A methionine on one helix of this bacterial MarR-family transcriptional regulator meets three aromatic side chains of the starting nanobody. Around it lies a mostly helical site that mixes hydrophobic, polar and charged residues. All structures and binding effects described here are computed, not measured.

Target: MKTNQNFSEISRAYSDTSMLMHEAIARKAGLSGTDHKYLGLIMKNGEMTAGKIAEVTGLTTGSVTGLIDRLEKKQLVRRKADKNDRRKVLIVPDEKKAMELLQPVFTELQKRTQELIHTFSQKELDAIMSYLLSATEIMKTLTNDLKK

Starting nanobody: QVQLVESGGGLVQPGGSLRLSCAASGFTASYSGGVWMGWFRQAPGQGLEAVAAISVRRGSTYYADSVKGRFTISRDNSKNTLYLQMNSLRAEDTAVYYCAAGRWDNFAFGGFDFYWGQGTLVTVSS

Predicted structure:
């Protein structure tokens, strides 16, 4: 095996460092790392019912209620009644509040990431992207298999 | 492939106005959630500053305090074009201005779905 051990060590360091960075970002926002992660999923999907949030996150209904309460206290989400079904409550992310809170860190991260990307040729970037796409698919497939 | 092309930069006197444009191609406005576009700037020797952003789906806007009341962000969905109207320009607004687009969740980390233009220079000088 040529450099597989170095690749594994680098991949683990990347993953561990990414998690630590997101924990630090969350602490700046007064959130746990877990709550910050789930806020990101809510932002990505837009407004959803609590049931849909449970489905997307894999959390229990009780855990979703607690998450929503904590985010609402921080004004990062709000509850809204569905016009078409008053039994349904929609959880609506506050994009402006989240942008105000997080944009200084994310702006700096994006700048540094773009500078890094520009140090590579297109051929090198294509290889990196091919690896990341394939690795993501491996992780998705295994995750689905483990849910059986 | 997403491409962002800025135009409208140039030299202007203090108190003047400029309108920046950003033509987007390959970026579909049909994304329903979490898509935003924005303007960032960097003056020589300074860090990058977010100037203004707009949520594609909701139209929610963000402005840096330094530009509130002077700059207006807007977009034309039919042309996939982002604008920044800059009024009452000051010397401290001198910078390279970048158009950017991405999904909301890219703020956590990524750069893979976050696209930047090449930049357009705005110089405010008498």
């Amino acid at each position: 095996m040529k450099t597989n051990q170095n690749f594994s060590e680098i991949s683990r360091a990347y993953s561990d460092t990414s998690m630590l960075m997101h924990e630090a970002i969350a602490r700046k926002a007064g959130l746990s790392g877990t709550d910050h992660k789930y806020l990101g999923l809510i932002m990505k999907n837009g407004e959803m019912t609590a049931g849909k949030i449970a489905e997307v996150t894999g959390l229990t209904t009780g855990s979703v209620t607690g998450l929503i309460d904590r985010l609402e206290k921080k004004q990062l989400v709000r509850r809204k009644a569905d016009k078409n079904d008053r039994r349904k409550v929609l959880i609506v992310p506050d994009e402006k509040k989240a942008m105000e809170l997080l944009q200084p860190v994310f702006t700096e991260l994006q700048k540094r990431t773009q500078e890094l990307i520009h140090t590579f040729s297109q051929k090198e970037l294509d290889a990196i992207m091919s690896y990341l796409l394939s690795a993501t698919e491996i992780m998705k497939t295994l995750t689905n298999d483990l849910k059986k | 492939q997403v491409q962002l092309v800025e135009s409208g930069g140039g030299l202007v006197q203090p108190g003047g106005s400029l309108r920046l444009s950003c033509a987007a191609s390959g970026f579909t406005a049909s994304y329903s959630g979490g898509v935003w576009m924005g303007w960032f700037r960097q003056a020589p020797g300074q860090g990058l500053e977010a100037v203004a952003a707009i949520s594609v789906r909701r139209g929610s806007t963000y402005y840096a305090d330094s530009v509130k009341g002077r700059f207006t962000i807007s977009r034309d969905n039919s042309k996939n074009t982002l604008y920044l109207q800059m009024n009452s320009l000051r010397a401290e607004d001198t910078a390279v201005y970048y158009c950017a687009a991405g999904r909301w969740d890219n703020f956590a980390f990524g750069g893979f779905d976050f696209y930047w233009g090449q930049g357009t220079l705005v110089t405010v000088s008498s």

Numbering runs sequentially along each chain, without an antibody scheme. Each candidate mutates the working design, the best binder predicted so far.

## Candidate 1

S60Y, F109Y and F114N replace a serine grazing target Glu95, a ring against target His22, and a residue contacting target Gln110 and Gln114. The result is a poorer predicted binder. No reliable pose emerges, so the cause remains open.

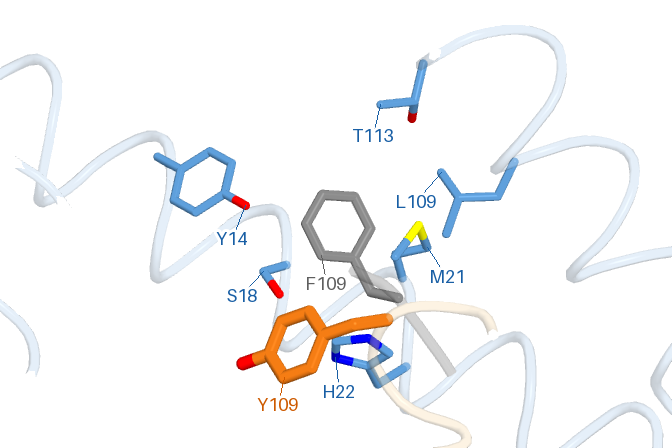
F109Y near target His22 and Leu109, with the old side chain gray, the new one orange and target residues blue. Each close-up shows one of several predicted models, with close polar atoms joined by dashes; the text follows the consensus of the predictions, so the two can differ.

## Candidate 2

F107W enlarges the ring lying on target Met99 and Phe106, while F109P removes the one on target His22. This candidate is also a poorer predicted binder, and its placement is too uncertain to explain why.

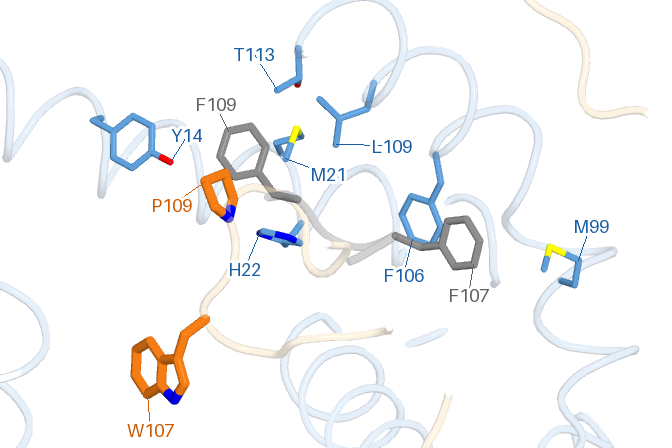
F107W and F109P, laid onto the earlier pose, near target His22, Met99 and Phe106.

## Candidate 3

R58Q neutralizes a CDR2 arginine that pairs with target Glu47 but lies near target Arg78. A108S alters a CDR3 residue whose backbone hydrogen-bonds to target His22. Together they give a better predicted binder, which becomes the working design.

Binder Gln58 hydrogen-bonds to the target backbone at Pro93 and Glu95, and binder Arg57 gains a salt bridge to that glutamate. The new serine only brushes target His22. Trading charge repulsion for backbone recognition plausibly helps, though neither mutation is tested alone.

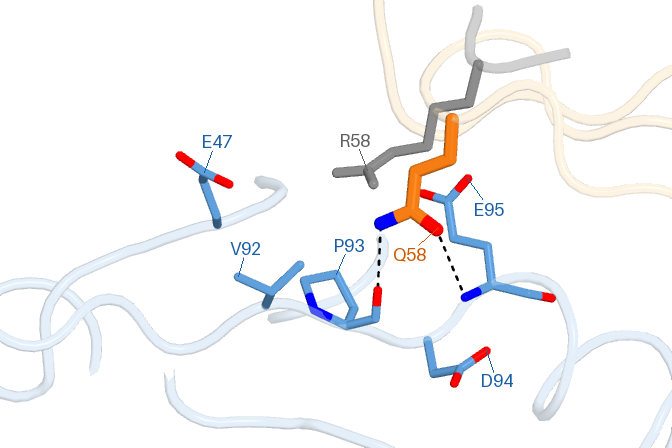
R58Q near target Glu47, Pro93 and Glu95.

## Candidate 4

G33R changes a CDR1 glycine grazing target Lys44, S60A a CDR2 serine against target Lys96, and D113Y a CDR3 aspartate without a steady partner. The candidate is a better predicted binder, and all three mutations carry forward.

Binder Ala60 rests against target Glu95 and Lys96, binder Tyr113 hydrogen-bonds to target Gln103, and the new arginine finds no lasting contact. A salt bridge also forms between binder Asp105 and target Lys44, so the gain may be spread across several contacts.

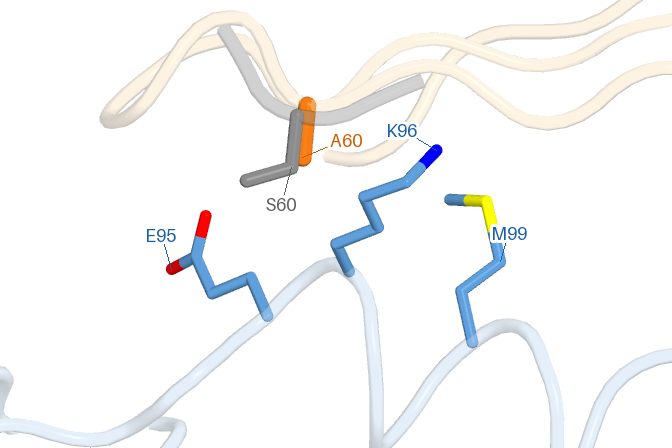
S60A beside target Glu95, Lys96 and Met99.

## Candidate 5

S55R, R57N and A60H change three CDR2 residues that meet target Glu95 through a hydrogen bond, a salt bridge and packing, respectively. A far poorer predicted binder results.

Binder Arg55 takes over the salt bridge, but the other two mutated residues disengage, and binder Gln58 loses its bonds to the target backbone. Added bulk may keep the loop from seating closely.

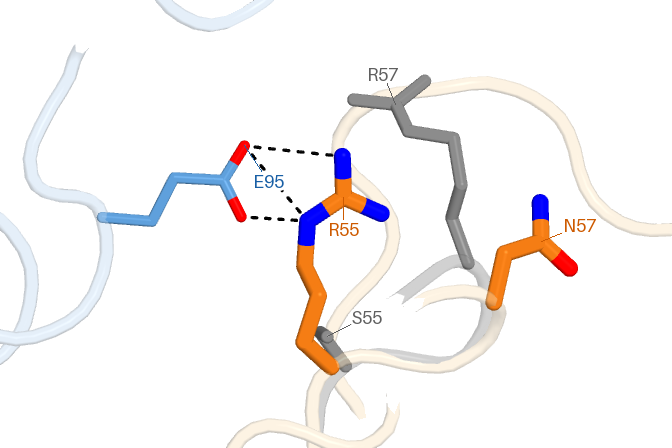
R57N and S55R near target Glu95, with the old binder laid onto the new pose.

## Candidate 6

R57S removes the arginine that pairs with target Glu95 and bonds to the backbone of target Met43. F107Y adds a hydroxyl to a CDR3 ring now against target His36 and Phe106. This is a better predicted binder and the new working design.

Binder Ser57 scarcely reaches the glutamate, while binder Tyr107 lies against target His22, His36 and Lys37. Binder Asn106 gains hydrogen bonds to target His36, and binder Arg103 gains one to the backbone of target Lys44. Better seating of CDR3 may outweigh the lost salt bridge.

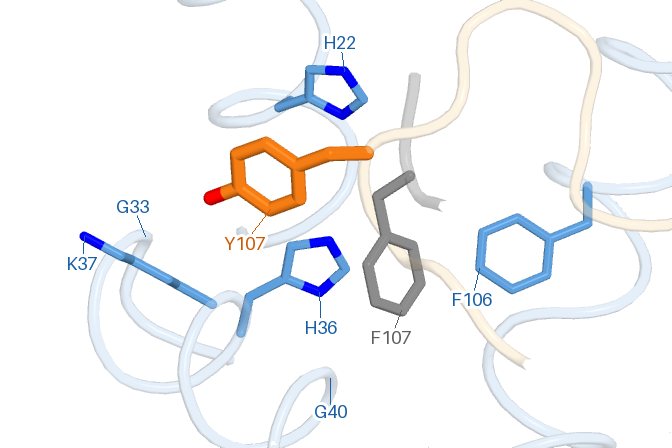
F107Y among target His22, His36 and Lys37.

## Candidate 7

R103S and N106F replace the side chains bonded to target Lys44 and His36, respectively. The pair makes a poorer predicted binder.

Binder Ser103 loses touch with the target. Binder Phe106 reaches the target's Leu102 and Phe106 but gives up both bonds to its His36. The added hydrophobic contact apparently does not repay the lost polar ones.

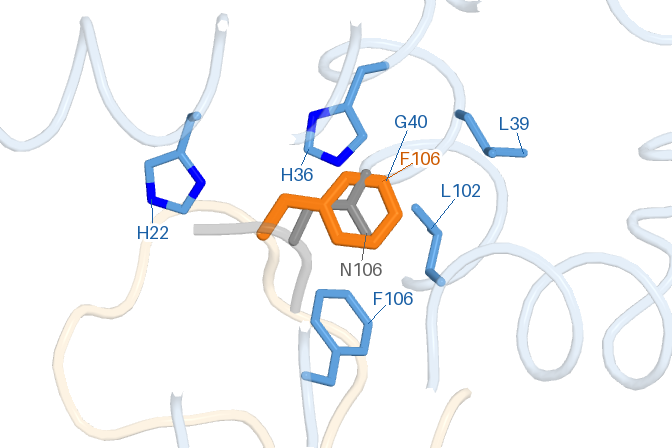
N106F near target His36, Leu102 and Phe106.

## Candidate 8

N106F again replaces the partner of target His36, now alongside F109P, which removes a ring lying on target Leu109, Thr113 and Leu116. The candidate is a poorer predicted binder.

The proline contacts target Tyr14 instead, and the histidine bonds disappear again. Because binder Arg103 is retained, suspicion falls on N106F, without proof.

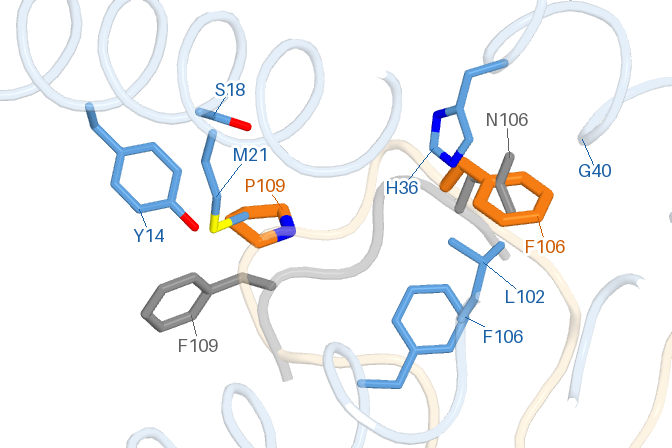
N106F and F109P near target Tyr14, His36 and Phe106.

## Candidate 9

S57R restores arginine where serine grazes target Glu95, while N106F and F109P again replace the partners of target His36 and Leu109. This too is a poorer predicted binder than the working design.

The arginine's salt bridge returns, but the new phenylalanine touches only target Lys37, and binder Tyr62 and Trp104 leave target Met99. One recovered charge pair seems unable to offset a disturbed CDR3.

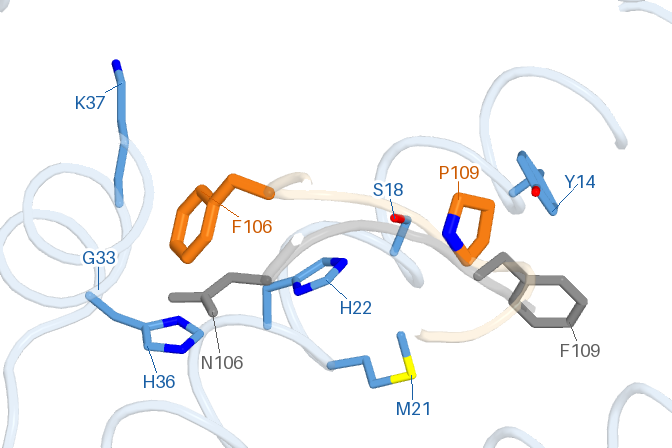
N106F and F109P near target Tyr14, His36 and Lys37.

## Candidate 10

Y107R replaces the ring against target His22, His36 and Lys37, and Y113Q replaces one that now only skims target Met99 and Gln110. The outcome is a far poorer predicted binder.

Binder Arg107 sits close to the like charge of target Lys37, and binder Gln113 has no stable partner. Repulsion and lost aromatic packing are likely contributors.

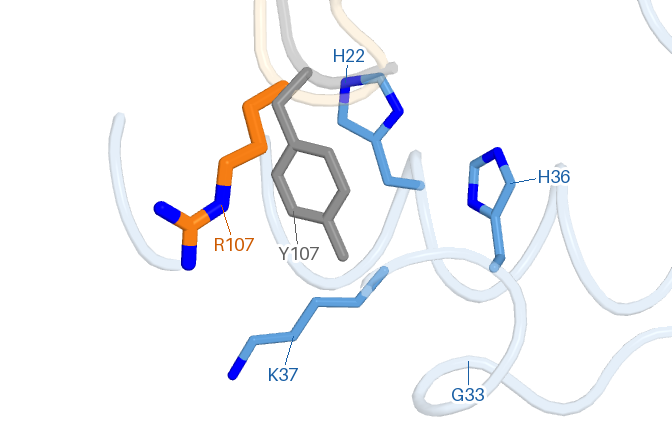
Y107R near target His22, His36 and Lys37.

## Candidate 11

D105R reverses a charge in light contact with target Lys44, and Y107L removes the ring beside target His36. G110Y adds a side chain where the binder backbone bonds to target Gln110. The three yield a poorer predicted binder.

Binder Leu107 finds target Ile25, Phe106 and Leu109, binder Tyr110 keeps its backbone bond, and binder Arg105 grazes target Gly40. Hydrogen bonds lost at binder Gln58 and Arg103 may cancel the value of the new packing.

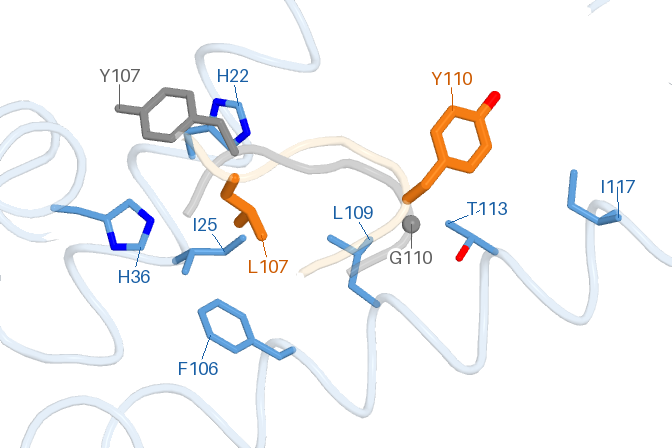
Y107L and G110Y near target Ile25, Phe106 and Thr113.

## Candidate 12

F109Y adds a hydroxyl to the ring on target Leu109, Thr113 and Leu116. G110L replaces the glycine bonded to target Gln110, and Y113L a tyrosine skimming it. The candidate proves a poorer predicted binder.

Binder Tyr109 shifts to target Tyr14. The new leucines touch target Thr113 and Gln110, but the backbone bond is gone, suggesting that this stretch of CDR3 accommodates extra bulk badly.

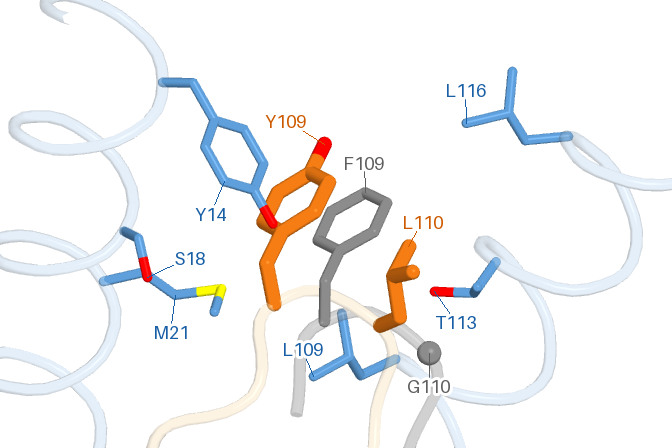
F109Y and G110L near target Tyr14, Leu109 and Thr113.

## Candidate 13

S55N and S57K change the serines that respectively bond to and brush target Glu95. S108F enlarges a serine just reaching target Leu109. The combination is a far poorer predicted binder.

Binder Asn55 keeps the hydrogen bond, binder Lys57 has no steady partner, and binder Phe108 meets target His36 and Phe106. However, binder Gln58 loses its bonds to target Pro93 and Glu95, which may account for much of the decline.

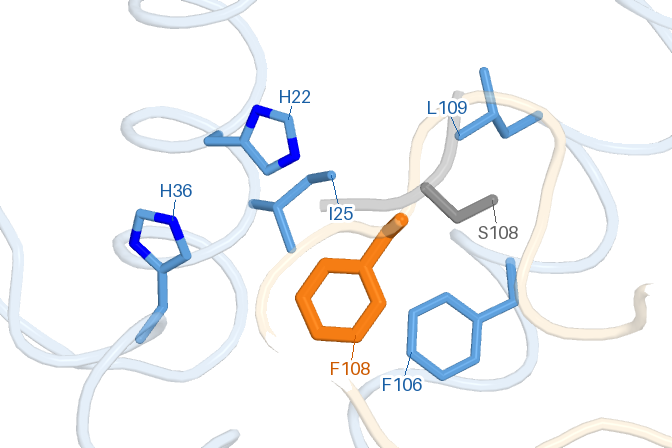
S108F near target His22, His36 and Phe106.

## Candidate 14

F109P removes the ring on target Leu109, Thr113 and Leu116, and F114K replaces one that no longer has a steady contact. The result is a comparable predicted binder, and the working design stays.

Binder Pro109 makes a backbone hydrogen bond to target Thr113, while the lysine remains free. Proline thus appears tolerable here, hinting that its companion mutations drive the earlier losses.

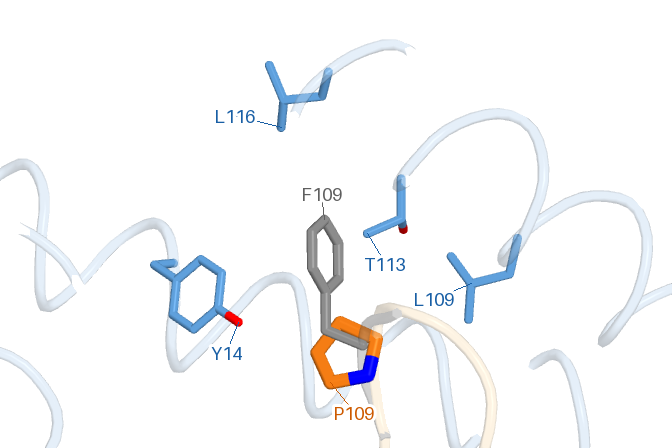
F109P near target Leu109, Thr113 and Leu116.

## Candidate 15

S55R and G110T enlarge residues bonded to target Glu95 and Gln110, and F112L removes a ring from target Met99 and Phe106. They produce a far poorer predicted binder. Without a dependable pose, contacts cannot explain the loss.

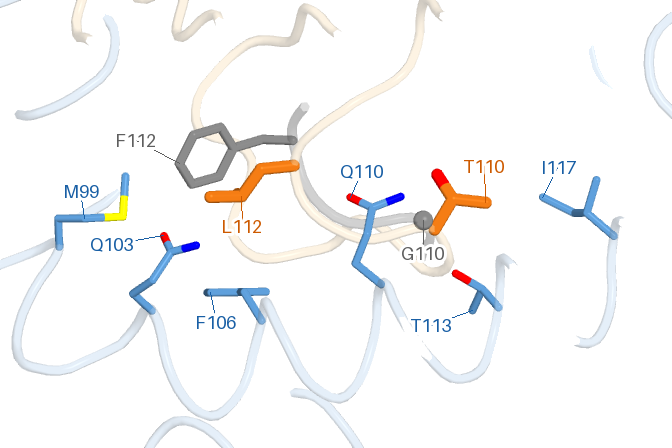
F112L and G110T near target Met99, Phe106 and Gln110.

## What the target asks of a binder

Candidate 6 is the best design overall, carrying G33R, R57S, R58Q, S60A, F107Y, A108S and D113Y. It is a far better predicted binder than the starting nanobody, with a moderately confident modelled interface.

Final design: QVQLVESGGGLVQPGGSLRLSCAASGFTASYSRGVWMGWFRQAPGQGLEAVAAISVSQGATYYADSVKGRFTISRDNSKNTLYLQMNSLRAEDTAVYYCAAGRWDNYSFGGFYFYWGQGTLVTVSS

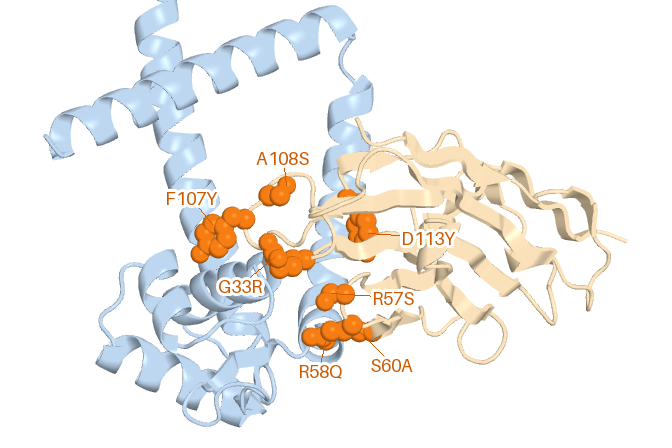
The final complex, with the target pale blue, the binder pale orange and side chains that differ from the start as orange spheres.

In CDR2, the predictions favor compact, neutral residues around target Glu95: serines at binder positions 55 and 57, alanine at 60, and a glutamine at 58 that bonds to the target backbone.

In CDR3, they favor aromatic packing alongside specific hydrogen bonds. Binder Trp104, never mutated here, joins binder Phe112 over target Met99 and Phe106. Binder Asn106 and Tyr107 suit the surface around target His36, while binder Arg103 and Gly110 bond to target Lys44 and Gln110. Binder position 109 appears to accept either phenylalanine or proline.

The predictions disfavor larger residues at binder positions 55 and 110, phenylalanine at 106, and a positive charge at 107 facing target Lys37. Since every candidate combines mutations, each of these preferences remains an inference.